# A nanobody against a lasso peptide biosynthesis protein

The target is a lasso peptide biosynthesis protein from Falsiroseomonas, or possibly one domain of it.

Target sequence: MILAQARRFLETVWPEWHAERGRPLPAIPSTGTCGRSACFLQRVLAEAGQEARIRHGWFLAPGRPPARHAWVESTGLILDLTADQFGAPPLLGCPAPDARYRPGTDTADPSFQAARAVAVAAIWPRWQAATFLQSGGHPPG

Starting nanobody, numbered sequentially along the chain: QVQLQESGGGLVQPGGSLRLSCAASGSTFGILSMGWYRQPPGKQREWVATIISTGTIKYADSVKGRFAISRDNAKNTVYLQMNDLKPEDTAVYYCNALQNLEFSWGQGTQVTVSS

Predicted starting complex, target first:
Amino acid sequence: MILAQARRFLETVWPEWHAERGRPLPAIPSTGTCGRSACFLQRVLAEAGQEARIRHGWFLAPGRPPARHAWVESTGLILDLTADQFGAPPLLGCPAPDARYRPGTDTADPSFQAARAVAVAAIWPRWQAATFLQSGGHPPG
Amino acid sequence: QVQLQESGGGLVQPGGSLRLSCAASGSTFGILSMGWYRQPPGKQREWVATIISTGTIKYADSVKGRFAISRDNAKNTVYLQMNDLKPEDTAVYYCNALQNLEFSWGQGTQVTVSS
Repeated sequence: MILAQARRFLETVWPEWHAERGRPLPAIPSTGTCGRSACFLQRVLAEAGQEARIRHGWFLAPGRPPARHAWVESTGLILDLTADQFGAPPLLGCPAPDARYRPGTDTADPSFQAARAVAVAAIWPRWQAATFLQSGGHPPG
Repeated sequence: QVQLQESGGGLVQPGGSLRLSCAASGSTFGILSMGWYRQPPGKQREWVATIISTGTIKYADSVKGRFAISRDNAKNTVYLQMNDLKPEDTAVYYCNALQNLEFSWGQGTQVTVSS
């Protein structure tokens, strides 16, 4: 449930993130959100006690140039909630390595990481409220 | 969805051994990984070991060379052999599985390493 819950929650957040940029909602709302969305998912998993790290690199699709991408890896598994921007399933989980994912350097500008953390912190209380209601009012353990 | 039941925890002296079992029951199709986490007293849950559907095995640095994860596909059971146990290995050990993009957790088994 947690991956599907995180995806459904992000679907409520993506219009707000696009509105911050002054742009209309893309036809595929996950478009351009992979950095913040991966940061969010990493925190969701970590707070649930699941090992997780953010990876950066490229998504590879037939007939297209490599697209810059960010996703989560957990204990040897790729977990990606934004690959539908590239025509892949909206919830994607598979063993690493996978031919669709080319890891790059995980060197990220600290200001990008800080901005992503701020964006995630801003929506975090709303995430906690959503998971509390889905647990029947019982606090997540 | 899979149901996970841990067993094999207990009290053991430093230097001793225990083998934990995690039996998977119910719908077991589509399991991508099974593994072990532990929660020491007063600390956050931490990863221990994972076996992936491809057969790949990964360990946390703190347990390499002392712990061994294995799988018996006929019994849908994953094992954690814990050798050379130390007081810092004291924790509740949880079995974990990723199936159909959903994480499942067992209820945990207590391991206590004490003289």

All complexes here are computer models, and the binding outcomes are predicted from them rather than measured.

## CDR3 and its neighbouring loops

The binder with L101→S/E102→L/F103→W is predicted to fall far below the starting design, our first running best. In the original CDR3, L101 rests on target L91, L92 and G93, E102 on target M1, and F103 on target I2, L3, L45 and Q50. The variant has no reliable placement. A small polar serine plausibly suits this greasy surface poorly, but any of the changes could be responsible.

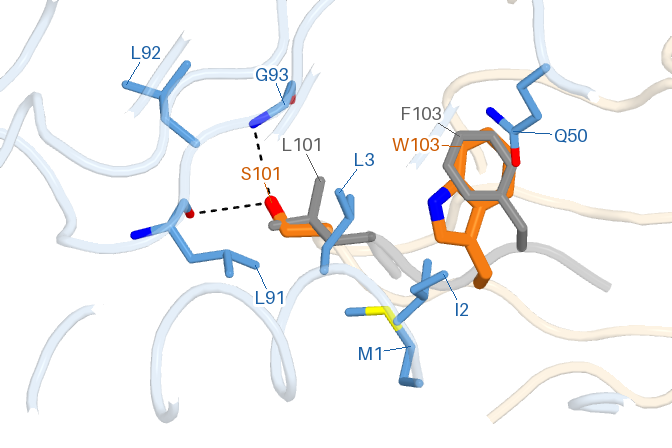
F103→W and L101→S near target M1, L3, Q50 and L92, with old side chains gray, new ones orange and target residues blue. These views use one predicted model apiece and draw its polar contacts as dashes; the text counts only contacts that most of the models share.

For K58→Y/L98→A, the forecast is a large impairment. K58 in CDR2 originally lies against target G76, and L98 in CDR3 against target L77. No dependable pose emerges, perhaps because alanine removes most of a hydrophobic side chain.

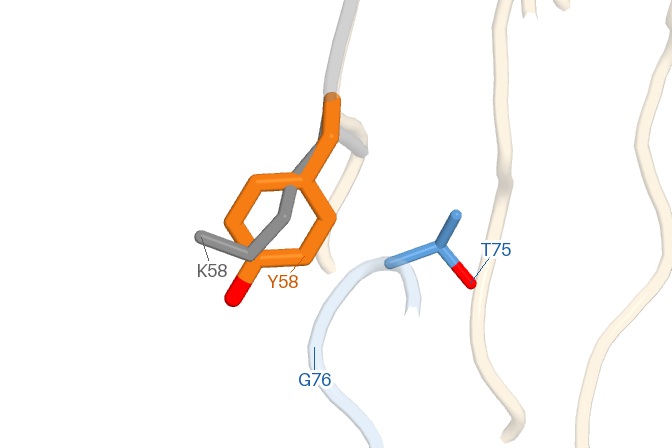
K58→Y beside target T75 and G76, with the variant laid onto the earlier pose.

With S33→A/E102→V/F103→L, predicted binding is greatly weakened. S33 in CDR1 only grazes target L77, so the more substantial contacts at stake belong to E102 and F103. Without a trustworthy pose, we cannot tell which change matters.

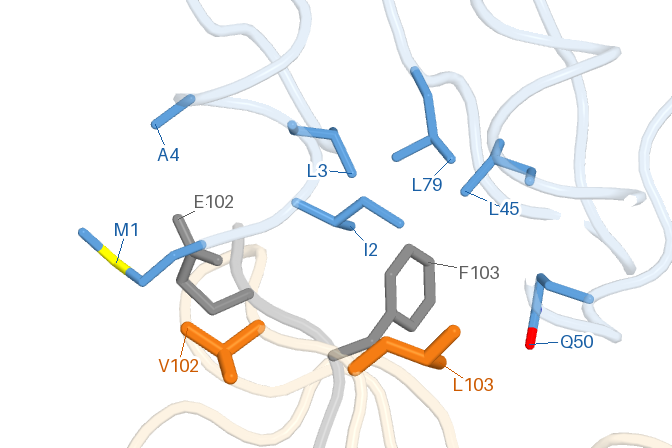
F103→L and E102→V near target M1, I2, L3, L45 and Q50.

The binder with S53→F/F103→Y is expected to underperform the running best. F53 in CDR2 settles on target P95, which serine only brushes. Y103 keeps target I2 and Q50 but loses L3 and L45, suggesting that a hydroxyl is unwelcome beside these leucines.

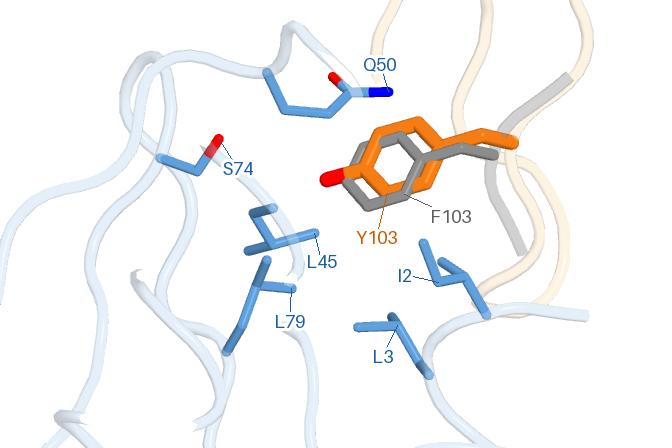
F103→Y among target I2, L3, L45 and Q50.

S53→T/L101→Q/F103→I probably impairs binding severely. Position 53 starts with little contact, while glutamine makes position 101 polar and isoleucine removes the ring at 103. The modelled pose is too uncertain to supply new contacts, and the running best is still the starting design.

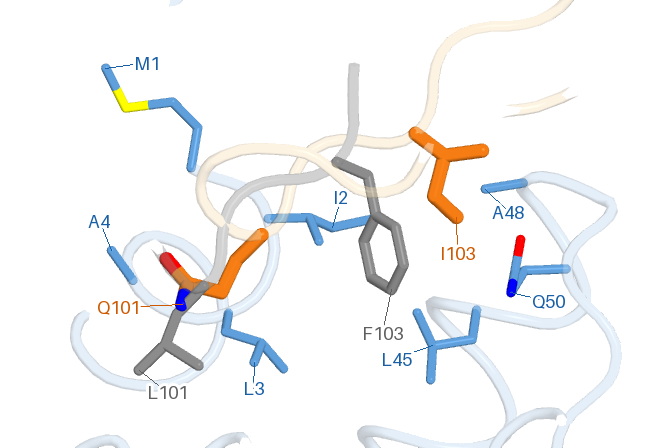
L101→Q and F103→I near target L3, L45 and Q50.

## The target's strand leucines

For L98→F/F103→L, the prediction is improved binding. Where L98 reaches only target L77, F98 spreads over L77, L79 and Q50. L103 retains only target Q50, so the larger ring at 98 is the likelier source of the gain. Elsewhere, binder T50 gains a hydrogen bond to target T75, and binder L101 reaches target L3. Both changes are carried forward.

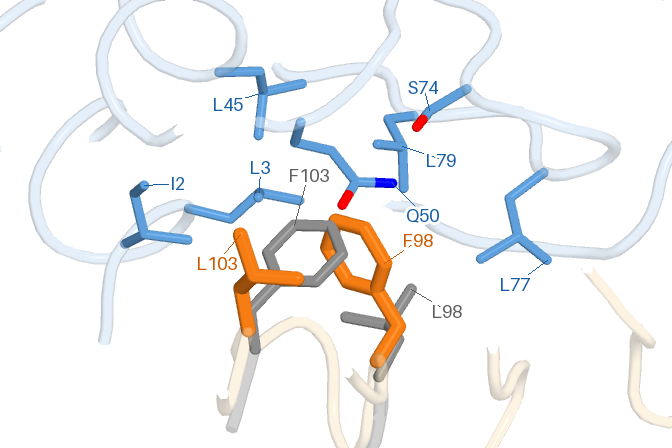
F103→L and L98→F near target Q50, L77 and L79.

The binder with K58→S/L101→Y is predicted to trail the new running best by far. K58 had been lying on target T75 and G76, and L101 on target L3, L91, L92 and G93. The variant finds no convincing pose. Lost reach at 58 or a hydroxyl among the leucines could be the cause.

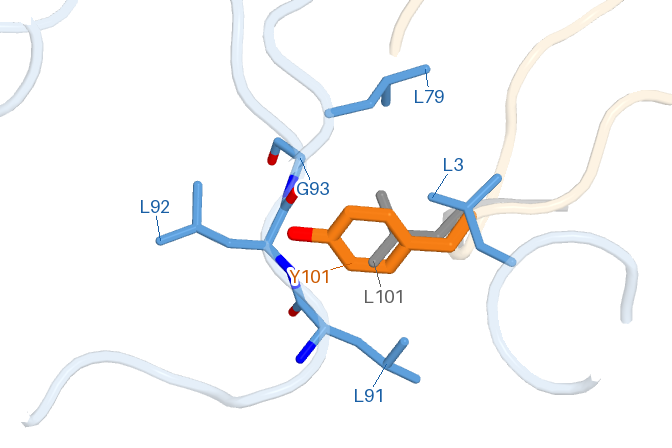
L101→Y near target L3, L91 and L92, with the variant laid onto the earlier pose.

K58→N/L101→F/L103→F is a probable improvement. N58 trades lysine's packing for a hydrogen bond to the backbone of target T75, although binder T50 loses its bond to that residue. F101 covers the same target residues as leucine, while the restored F103 adds target L45 and L79 to Q50. Binder F98 shifts from target Q50 to L3. The rings seem to fill this hydrophobic patch well together, and this design becomes the running best.

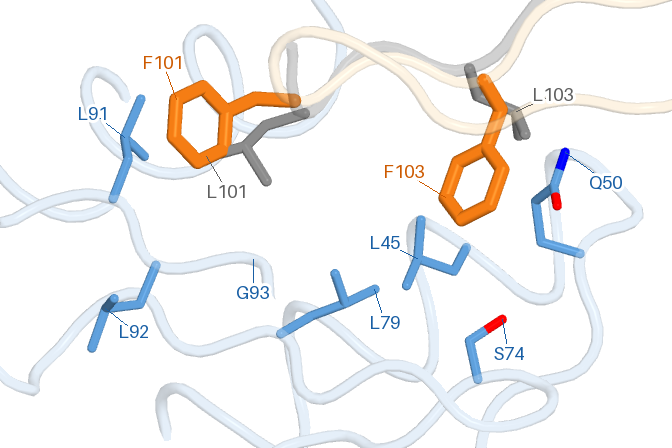
L101→F and L103→F near target L45, Q50, L79, L91 and L92.

## The rim near target P95 and Q50

With T54→R/N96→H, computed binding is much weaker. R54 in CDR2 keeps threonine's contact with target P95 and adds a hydrogen bond to the backbone of P97. H96 in CDR3, like asparagine, just skims target Q50. These local contacts do not explain the drop, but binder N58 loses its hydrogen bond and binder F101 leaves target L3, so the wider fit may be disturbed.

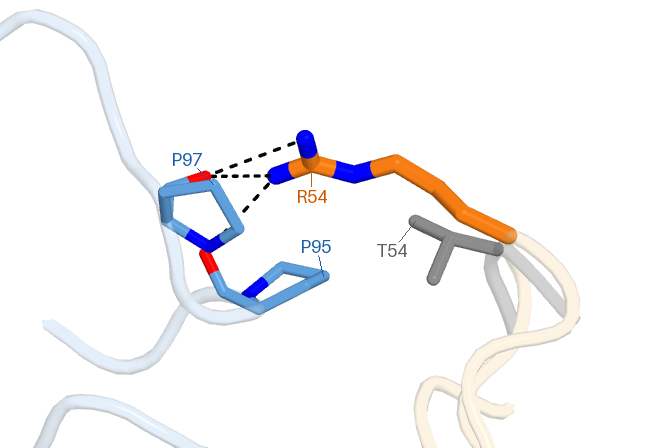
T54→R beside target P95 and P97.

## CDR3 and the target's N-terminus

The binder with F98→Y/F103→T is expected to underperform the running best badly. It adopts a different pose: Y98 meets target R68 instead of L3, L77 and L79, and T103 has no lasting contact. Making both positions more polar apparently costs the binder its hold on the leucine patch.

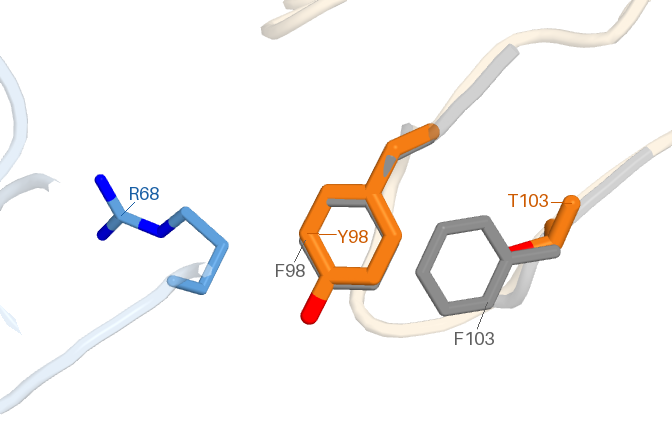
F98→Y and F103→T with target R68, the old binder laid onto the new pose.

For F101→L/F103→L, a large impairment is likely. L101 touches the same target residues as the ring, but L103 gives up target L45 and L79, and binder N58 loses its hydrogen bond. This design differs from the earlier L98→F/F103→L design only by N58, so asparagine alone seems not to account for the gain it shared with the two rings.

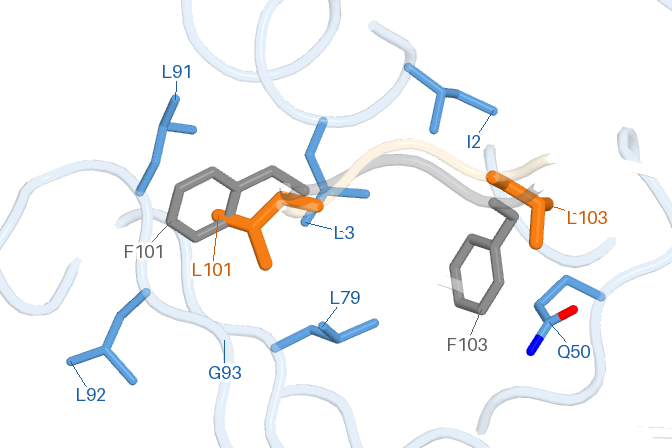
F101→L and F103→L near target L3, Q50, L79 and L92.

With F101→I/E102→F, predicted binding drops sharply. I101 keeps only target L91, losing L3, L92 and G93. E102 had been hydrogen bonding to the backbone of target M1 and I2, whereas F102 merely leans on M1. Backbone NH groups at the start of a helix often welcome a carboxylate, a role phenylalanine cannot fill.

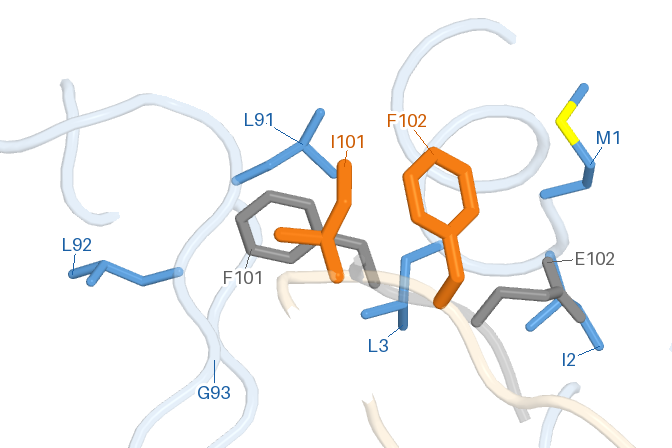
F101→I and E102→F near target M1, I2, L3 and L91.

The binder with F101→L/E102→D is predicted to roughly match the running best. L101 retains only target L91, and D102 touches target M1 without glutamate's hydrogen bonds. The thinner contacts do not explain the level result, and neither change is adopted.

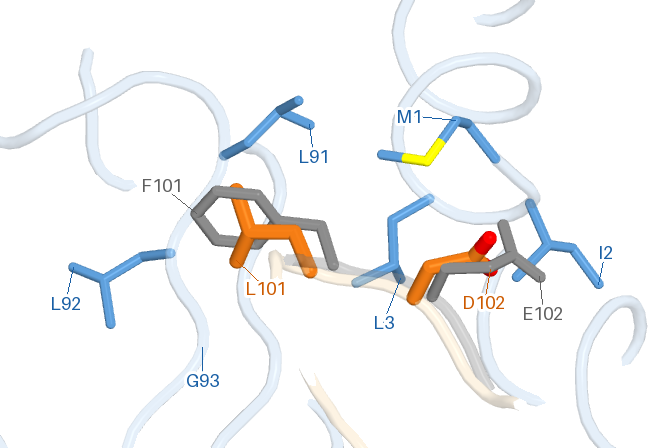
F101→L and E102→D near target M1, I2, L3 and L91.

F98→L/E102→G probably impairs binding heavily. L98 loses target L3 and scarcely reaches L77 and L79, while G102 has no side chain to bond with target M1 and I2. Binder F101 gains a backbone hydrogen bond with target L3, which apparently cannot make up for these losses.

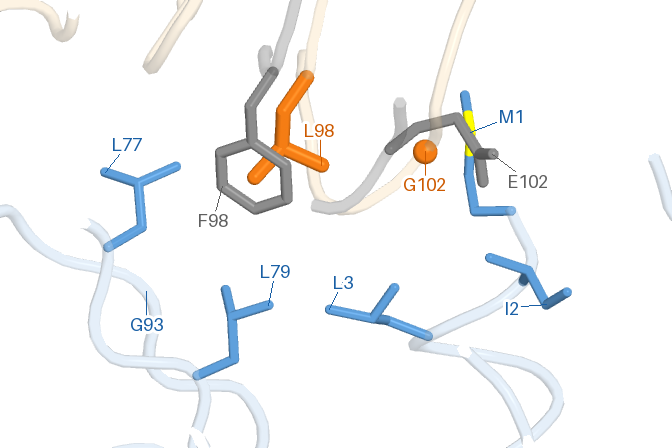
F98→L and E102→G near target M1, I2, L77 and L79.

## Both sides of the leucine patch

For I52→L/E102→D, the computed outcome is stronger binding. L52 in CDR2 covers target G76, L77 and P95, just as isoleucine does. D102 keeps the hydrogen bonds to the backbone of target M1 and I2, and its shorter side chain may let CDR3 settle closer. Binder F101 now pairs backbone to backbone with target L3, binder F98 takes over target G93 from it, and binder F103 reaches target L77. Neither change is tested alone, and both are carried forward.

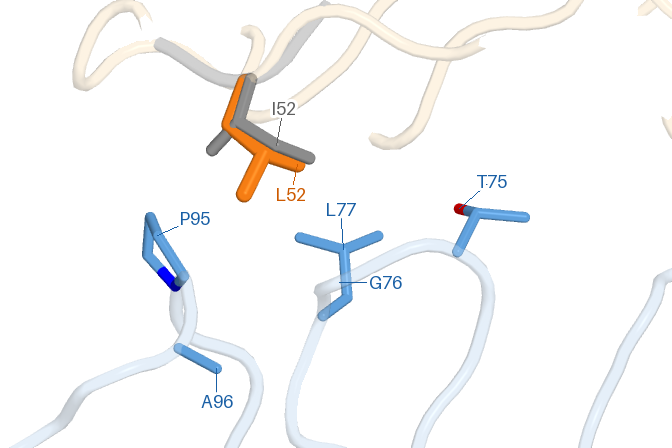
I52→L beside target G76, L77 and P95.

The binder with N58→R/F101→L is expected to underperform this running best. R58 only brushes target T75 and G76, without asparagine's hydrogen bond. L101 holds target L91 but loses M1, L3 and L92, along with the backbone pairing. Either loss could account for the decline.

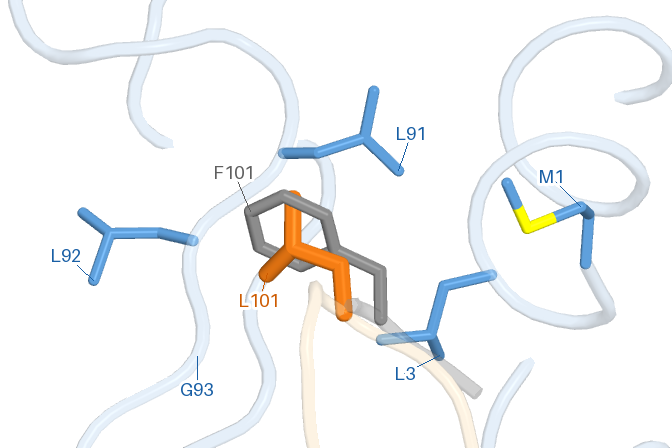
F101→L near target M1, L3, L91 and L92.

N96→P/F101→L is a probable impairment. P96 loses asparagine's faint contact with target Q50, and L101 keeps target L91 and L92 but lets go of M1 and L3. Binder Y37 and N58 also lose their hydrogen bonds to target Q50 and T75, respectively. Proline may strain the base of CDR3, though its effect cannot be separated from the loss of the ring.

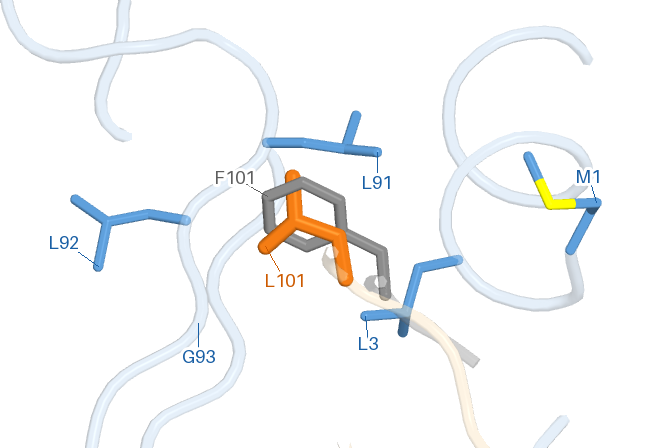
F101→L shown with target M1, L3, L91, L92 and G93.

## The whole interface

The best design overall carries I52→L/K58→N/L98→F/L101→F/E102→D. It is predicted to bind far better than the start, and its interface is modelled with confidence.

Final sequence: QVQLQESGGGLVQPGGSLRLSCAASGSTFGILSMGWYRQPPGKQREWVATILSTGTINYADSVKGRFAISRDNAKNTVYLQMNDLKPEDTAVYYCNAFQNFDFSWGQGTQVTVSS

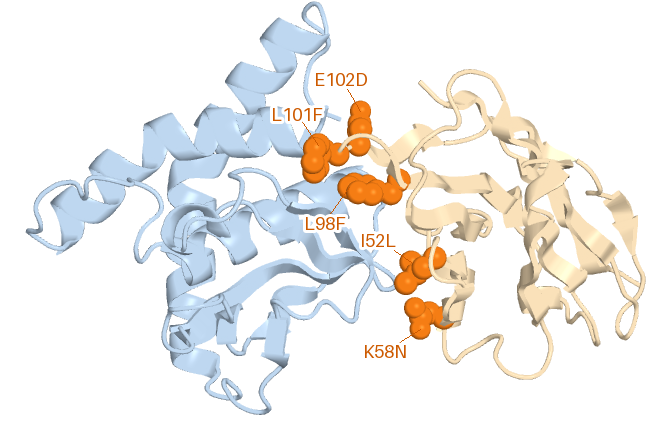
The final complex, with the target pale blue, the binder pale orange and side chains that differ from the start as orange spheres.

The predictions favor phenylalanine at binder positions 98, 101 and 103, covering the target's hydrophobic patch of L3, L45, L77, L79, L91 and L92. Leucine is sometimes tolerated at these positions, but the best design has all three rings. At 102 they favor an acidic side chain, aspartate in the best design, facing the backbone of target M1 and I2.

In CDR2, the favored combination is leucine at 52 over target L77 and P95, with asparagine at 58 bonding to the backbone of target T75. The binder's framework residues Y37, W47 and W105, never varied, complete the interface around target Q50, E51 and T75.

The predictions argue against tyrosine, small or polar residues, and isoleucine where tried at the three ring positions, and against giving up the acid at 102. Extra bulk near target P95 also goes unrewarded. Because every change comes with others, these preferences are best read as combinations.